The target is a transposase helix-turn-helix domain-containing protein from Cyanophyceae.

Target sequence: MNKTLEYIHNYPKETKRIIGITYEQLTQLIENAIIKESENLKVIDEKEIRLIKPGGGRKKTLTKTEEIFLTLYYLHHIPTFQLLGINFGFSESTANNIFHYWINILPDLLPASLLEQVKKKKMN

Starting minibinder: DEDEEIFEHFKKTLKLQAWIVVNSPDDDDDDEYEQMLKNAKKLAKRYIKDKKLKKIPKPFIDLLKSL

Predicted complex (target, then binder):
């Protein structure tokens, strides 16, 4: 498990300081993202089996939690992908691939008008 | 076509950045919005460097100006 993710599991009140959202928000987003990905994989499984690895869900869920956390970590700190990879125990290219994978999933869980909400908050 | 795909990815990334800012526990402080703008510009530069583009594409500039 990533050392930073392990730390926030042990000290959940520090989560906002580390990645900008609360532990509850983080865990809820991860759960929703895994469900969304599972729905996407069902459609892909019907069409092309090599996109789904044998041996299944528990190991993928743990890895998916770290991958989603890596993605949020990148968005908050904006490290180089090399540094991101070092922090999470992946190569630079693997860290890049993980980020791009989840950036295609996570935004669909969020309201479409979020950028406009930020503008309205600023004006108020 | 590849430029359009890169831009759509950048917009998705900005949506997640905005979510982080909106969910910050802070009060009426303007620092959250300014931090999002700084991160958006930093992220745009990272996209340009990572894709080996010579300059910032116009759609990126237009999006950053709209914020």
């Amino acid at each position: 498990m990533n050392k930073t993710l392990e730390y926030i599991h042990n000290y959940p009140k520090e989560t906002k300081r580390i990645i900008g959202i609360t532990y509850e928000q983080l865990t809820q987003l991860i759960e929703n993202a895994i469900i969304k990905e599972s729905e996407n994989l069902k459609v892909i499984d019907e069409k092309e089996i090599r996109l789904i690895k044998p041996g299944g869900g528990r190991k993928k869920t743990l890895t998916k939690t770290e991958e989603i956390f890596l993605t949020l970590y990148y968005l908050h700190h904006i490290p180089t992908f090399q540094l991101l990879g070092i922090n999470f125990g992946f190569s630079e290219s693997t860290a890049n691939n993980i980020f791009h994978y989840w950036i295609n999933i996570l935004p669909d869980l969020l309201p479409a008008s979020l950028l406009e909400q930020v503008k309205k908050k600023k004006m108020n | 076509d590849e430029d359009e795909e890169i831009f759509e990815h950048f917009k998705k990334t900005l949506k997640l950045q905005a979510w982080i800012v909106v969910n910050s526990p802070d009060d009426d402080d303007d620092d959250e919005y300014e931090q999002m703008l700084k991160n958006a510009k930093k992220l745009a530069k990272r996209y340009i460097k990572d894709k080996k583009l010579k300059k910032i594409p116009k759609p990126f500039i237009d999006l950053l100006k709209s914020l």

All structures and binding outcomes here are a model's in silico predictions, not measurements.

## Step 1: K15N

K15N is predicted to leave binding about the same and is not kept. In the binder's first helix, lysine lies against target P107, L110 and L114 and hydrogen-bonds to the backbone of P107 and L110. The shorter asparagine packs only against L114 but bonds to the backbone of P111 and L114, which may compensate.

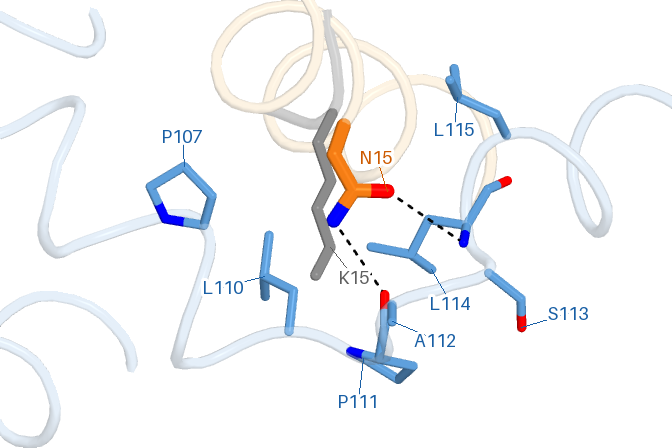
K15N beside target P107, L110, P111 and L114, with the old side chain gray, the new one orange and the target blue. In every panel, a dashed line is a polar contact in that particular model; only those that persist from model to model count as bonds in the text.

## Step 2: K12D

K12D makes little difference to predicted binding, so the start remains the running best. Aspartate loses lysine's hydrogen bond to target N104 but still rests against P107. Neither that bond nor the positive charge seems essential.

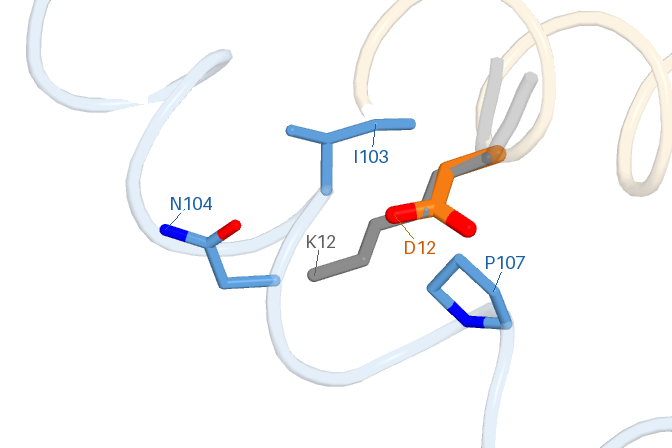
K12D with target I103, N104 and P107.

## Step 3: P25D

P25D is predicted to improve binding greatly and becomes the running best. Proline, in the loop after the first helix, touches target K16. Aspartate makes no lasting contact itself, but binder D26 now forms a salt bridge with that lysine. A more flexible, more acidic loop may suit this positive site.

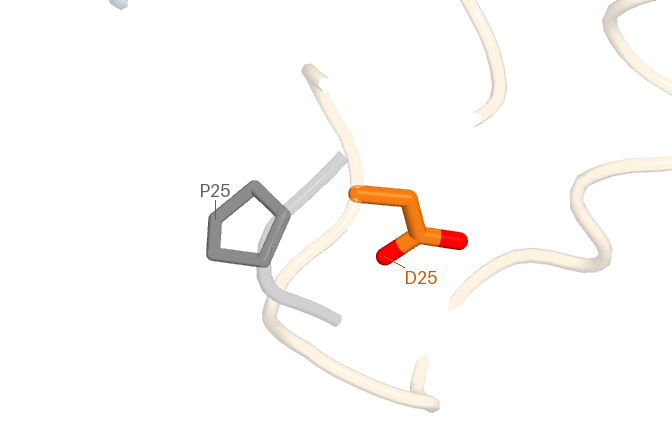
P25D, with the old binder laid onto the new pose and no target residue near enough to draw.

## Step 4: H9T

With H9T, the design is predicted to bind far more weakly, and histidine stays. Its ring sits against target F99, H100 and I103, with hydrogen bonds to H100. Threonine only grazes these residues, probably because it is too short to cover the patch.

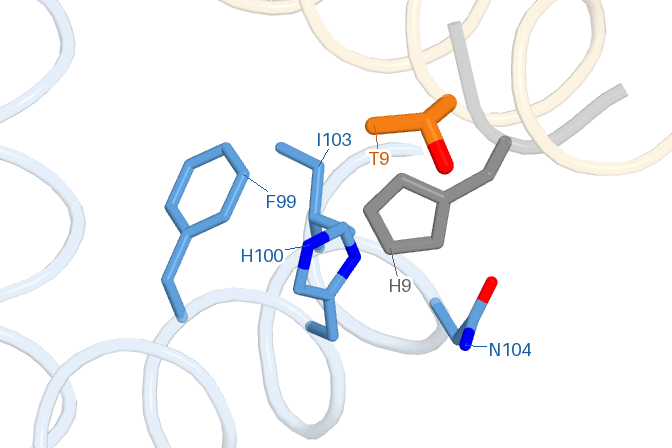
H9T facing target F99, H100 and I103.

## Step 5: T13G, L16I, I20V, D50E

Together, T13G, L16I, I20V and D50E are predicted to improve binding, and all are carried forward. In the first helix, G13 gives up threonine's packing against target F99 and I103. Binder I16 keeps target L75 and L106, exchanging L72 and L110 for P107, while binder V20 retains only target G20.

In the second helix, the longer E50 trades contact with target F81 for hydrogen bonds to N96 and H100, as binder H9 loses its own bonds to H100. Glutamate's reach may help, but no edit is isolated.

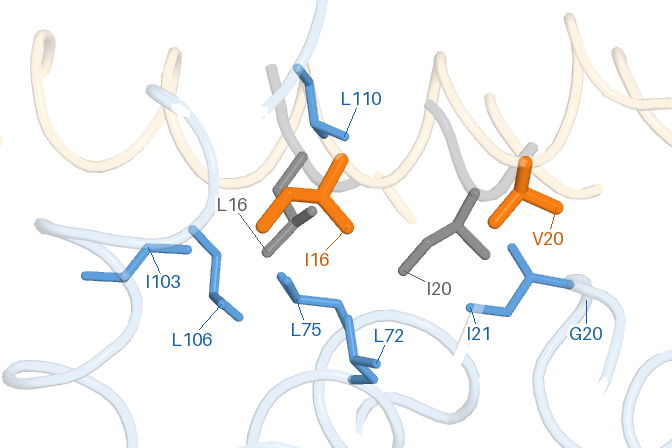
L16I and I20V among target G20, I21, L72, L75, L106 and L110.

## Step 6: K15Y, V20S, V22W, M36W

K15Y, V20S, V22W and M36W are predicted to impair binding severely and are dropped. Y15 keeps a backbone hydrogen bond to target P111 but loses those to P107 and L110. Binder S20 and W36 only brush target G20 and V118, respectively, and W22 shifts from target L114 to V118 and K121. The large rings may fit poorly along this target helix.

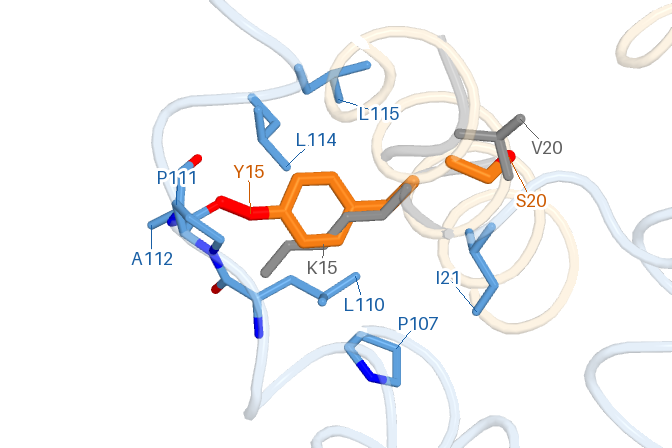
K15Y and V20S with target I21, P107, L110, P111 and L115.

## Step 7: K15M, V20N, Y47I, L67M

The design with K15M, V20N, Y47I and L67M is predicted to bind more weakly and is set aside. M15 touches target L115 but has no amine to donate lysine's hydrogen bonds, and I47 loses tyrosine's contact with target H100. These losses may outweigh a new bond from N20 to the target's G20 backbone and the packing of M67 against target L115.

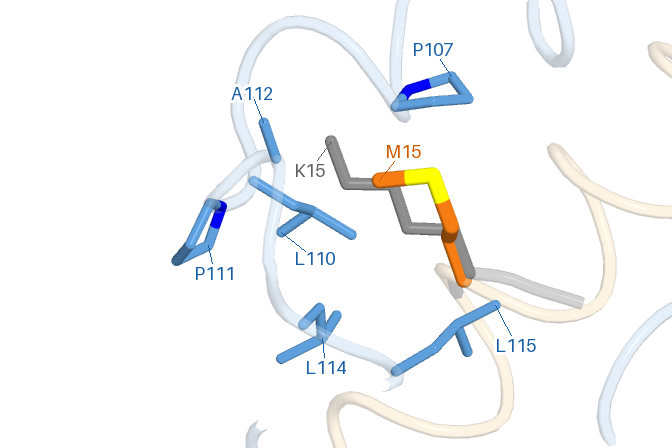
K15M near target P107, L110, P111 and L115.

## Step 8: K12V, I16V, D29V, R46E

Predicted binding weakens sharply with K12V, I16V, D29V and R46E, so none is kept. V12 loses the hydrogen bond to target N104, V16 the packing with target L106 and P107, and V29 the salt bridge to target K121. E46 still touches target I78 but cannot donate arginine's hydrogen bond to its backbone. Since step 2 tolerates losing the N104 bond, the other losses are likelier causes.

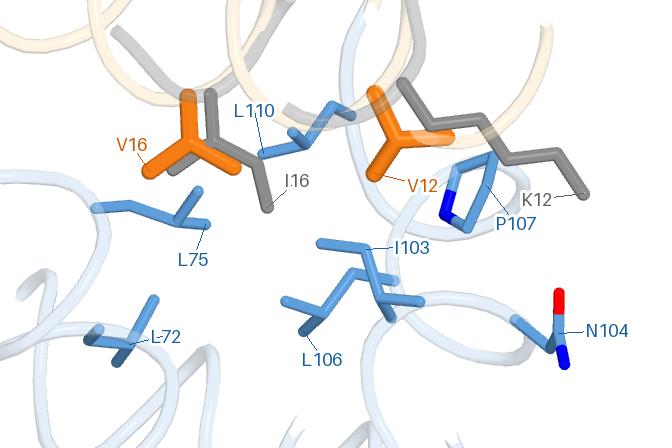
I16V and K12V with target L75, I103, N104, L106 and P107.

## Step 9: V20S, K42M

V20S with K42M leaves predicted binding essentially level, and the running best stands. Serine stays against target G20 and bonds to its backbone, while methionine lies against target I78 as lysine does. This hints that V20S is not the main problem in step 6.

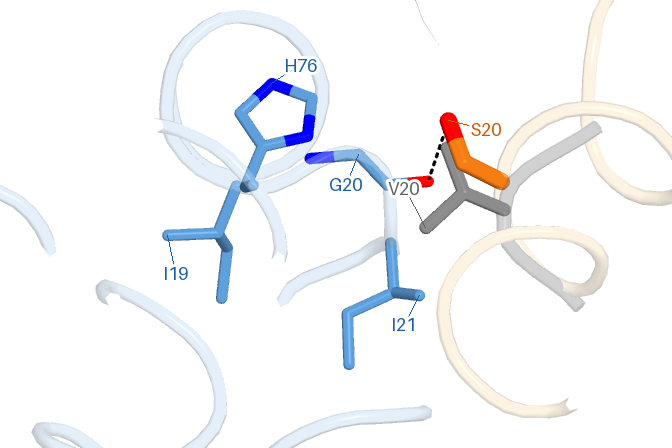
V20S beside target I19, G20, I21 and H76.

## Step 10: D29E

D29E has no appreciable effect on predicted binding and is not adopted. Near the start of the second helix, glutamate still touches target K121 but loses the salt bridge, which therefore seems to contribute little.

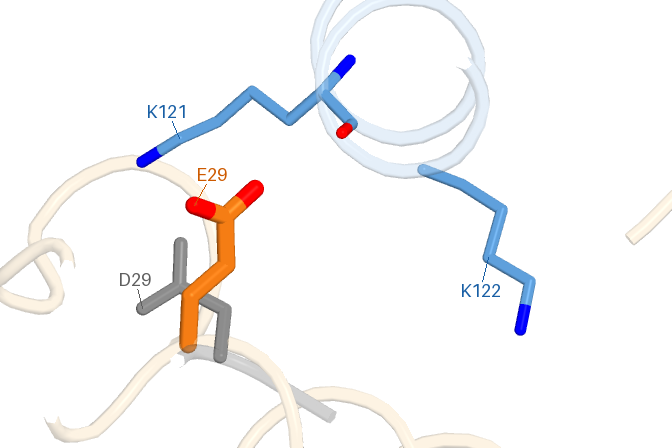
D29E with target K121 and K122.

## Step 11: D1S, Q35L

With D1S and Q35L, the design is predicted to bind more tightly and becomes the running best. The binder's first residue has no lasting target contact in either form. In the second helix, L35 just reaches target H76, whereas glutamine has no steady partner. So faint a contact does not explain the gain.

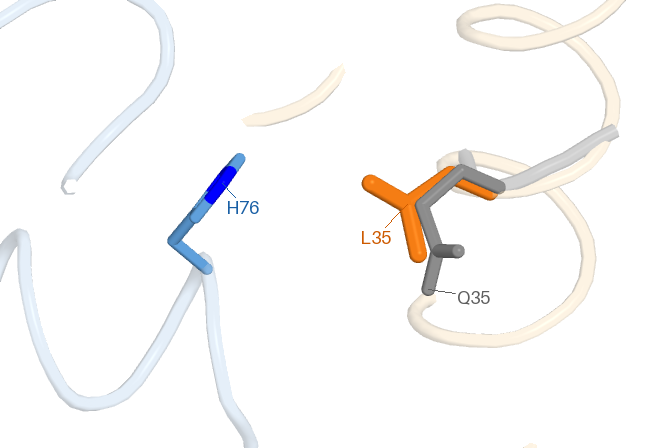
Q35L near target H76.

## Step 12: K42R

K42R is predicted to bind about as tightly as the running best, so lysine stays. Arginine keeps the contact with target I78 and adds hydrogen bonds to the backbone of H77 and I78. Lysine, methionine and arginine all seem acceptable here, perhaps because each lays a long side chain against I78.

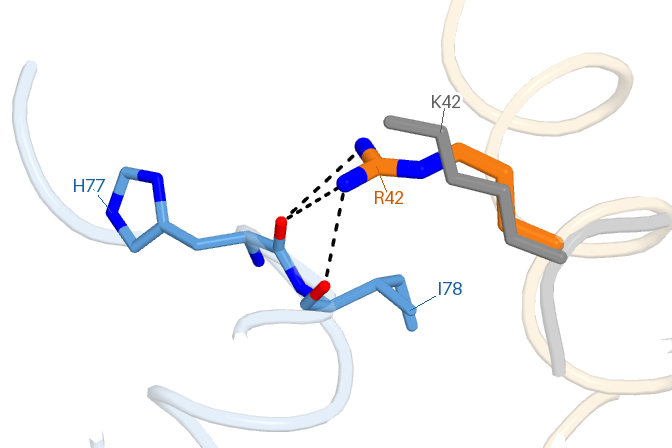
K42R beside target H77 and I78.

## Step 13: Q17M, S24A, D29A, E32L

Q17M, S24A, D29A and E32L are predicted to improve binding and give the new running best. M17 replaces a hydrogen bond to the target's L75 backbone with packing against that leucine. A24 keeps its backbone bond to target K121, while A29 gives up the salt bridge there. L32 lightly meets target G20 and H76.

Elsewhere, binder L35 settles against target H76, V20 reaches target I21, and D28 pairs with target K16. Better nonpolar cover around target L75 and H76 is a plausible reason, though the credit belongs to the whole set.

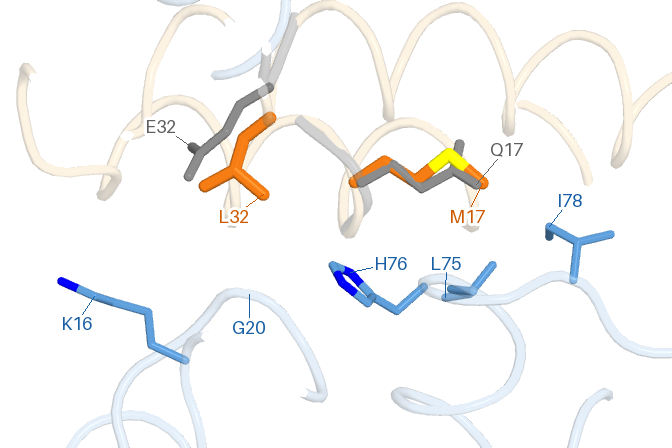
Q17M and E32L with target K16, G20, L75, H76 and I78.

## Step 14: L14M, I16V

Predicted binding hardly moves with L14M and I16V, and neither is retained. M14 loosens the contact with target L115, and V16 keeps target L75 while losing L106 and P107. This tolerance suggests that I16V alone does not account for step 8, leaving R46E a stronger suspect.

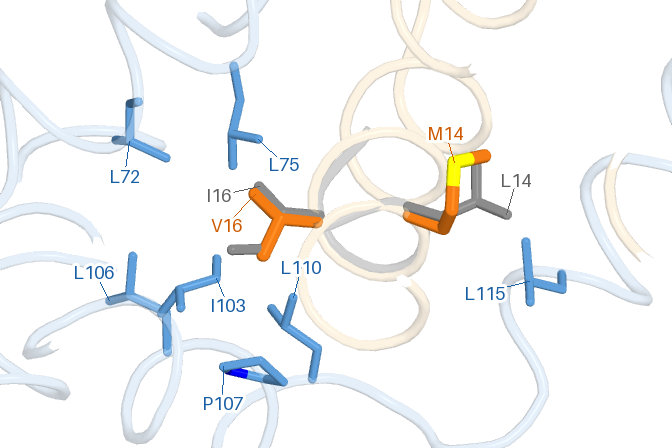
I16V and L14M among target L75, L106, P107 and L115.

## Step 15: A18L, D25E, L43F, S66T

A18L, D25E, L43F and S66T are predicted to be roughly neutral and are not carried forward. L18 extends from target L114 to L115 and V118, and F43 from target Y74 to L75 and F99. E25 preserves a salt bridge to target K16, and T66 a hydrogen bond to target K119. Losses elsewhere, including binder K15's bond to target P111, may offset the extra packing.

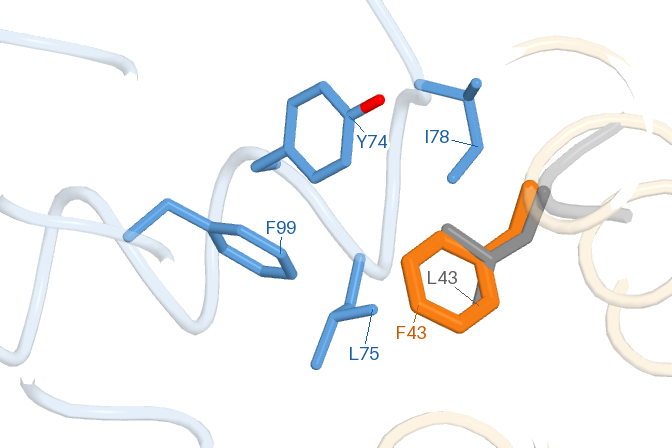
L43F with target Y74, L75, I78 and F99.

## Step 16: D30E

D30E leaves predicted binding much as it is, and the running best is unchanged. Neither acid at this second-helix position makes lasting contact with the target.

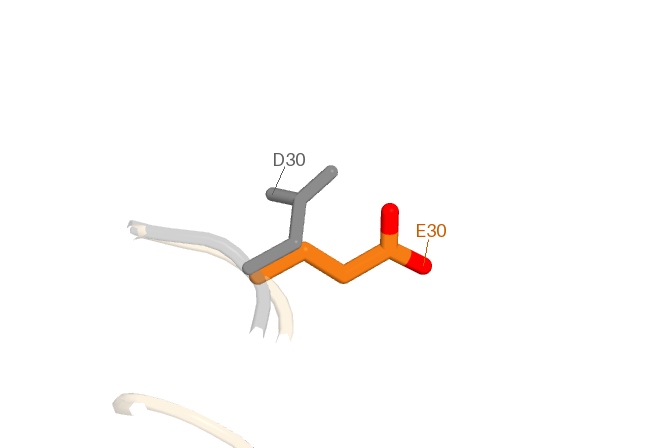
D30E, with no target residue close enough to draw.

## Step 17: N39E, K42E

N39E and K42E are predicted to impair binding greatly and are discarded. Both glutamates touch target I78, but asparagine's hydrogen bonds to the target's L75 and H76 backbone disappear, as does binder L35's packing with H76. Carboxylates cannot donate to backbone carbonyls, so two neighboring acids probably suit this surface poorly. Their separate effects are unknown.

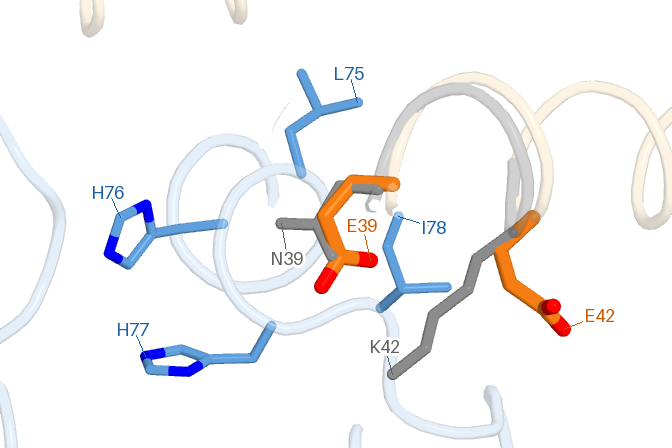
N39E and K42E along target L75, H76, H77 and I78.

## Step 18: M17Q, V20I, A24S, E50D

With M17Q, V20I, A24S and E50D, all returns to starting residues, the design is predicted to bind more weakly and is not kept. Q17 exchanges packing against target L75 for a bond to its backbone, and D50 loses the hydrogen bond to target N96. Binder positions 20 and 24 keep their contacts, making 17 and 50 the likelier causes.

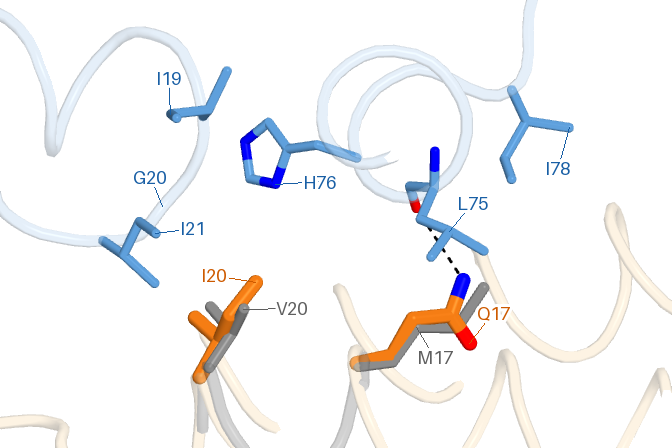
V20I and M17Q with target G20, I21, L75 and H76.

## The final design

The overall best is the step 13 design, which is predicted to bind far more tightly than the start. It carries D1S, T13G, L16I, Q17M, I20V, S24A, P25D, D29A, E32L, Q35L and D50E.

Final sequence: SEDEEIFEHFKKGLKIMAWVVVNADDDDADDLYELMLKNAKKLAKRYIKEKKLKKIPKPFIDLLKSL

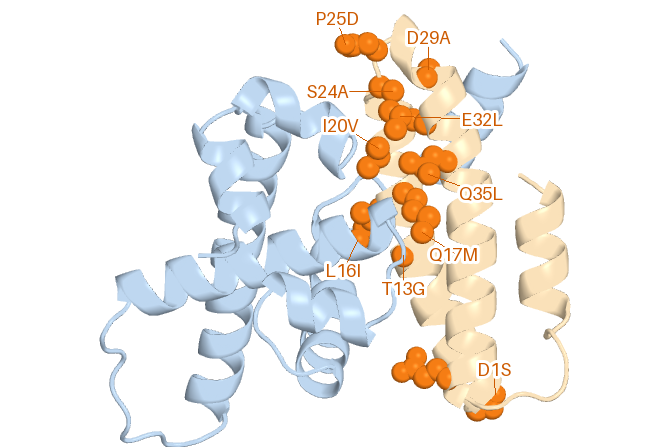
The whole final complex, with the target pale blue, the binder pale orange and side chains that differ from the start as orange spheres.

## What this target wants from a binder

The predictions favor a nonpolar face on the first helix. Binder I16 and M17 cover target L75, V20 meets target G20 and I21, and V21 and V22 lie against target V118. Binder W19, never edited, spans target I21, L29, L110 and L114.

Around this face, they favor hydrogen-bond donors facing the target's backbone: K15 at target P107, L110 and P111, N39 at target L75 and H76, and R46 at target I78 and P79. The favored designs also have E50 reaching target N96 and L35 beside target H76. Most of this evidence comes from grouped edits. The clearest single-edit preferences are aspartate over proline at binder position 25, near target K16, and histidine over threonine at position 9, although H9's contacts fade in later designs.

The predictions argue against acids at binder positions 39, 42 and 46, methionine or tyrosine at 15, and adding several bulky aromatics at once. Extra contacts alone, as at positions 18, 42 and 43, need not improve predicted binding.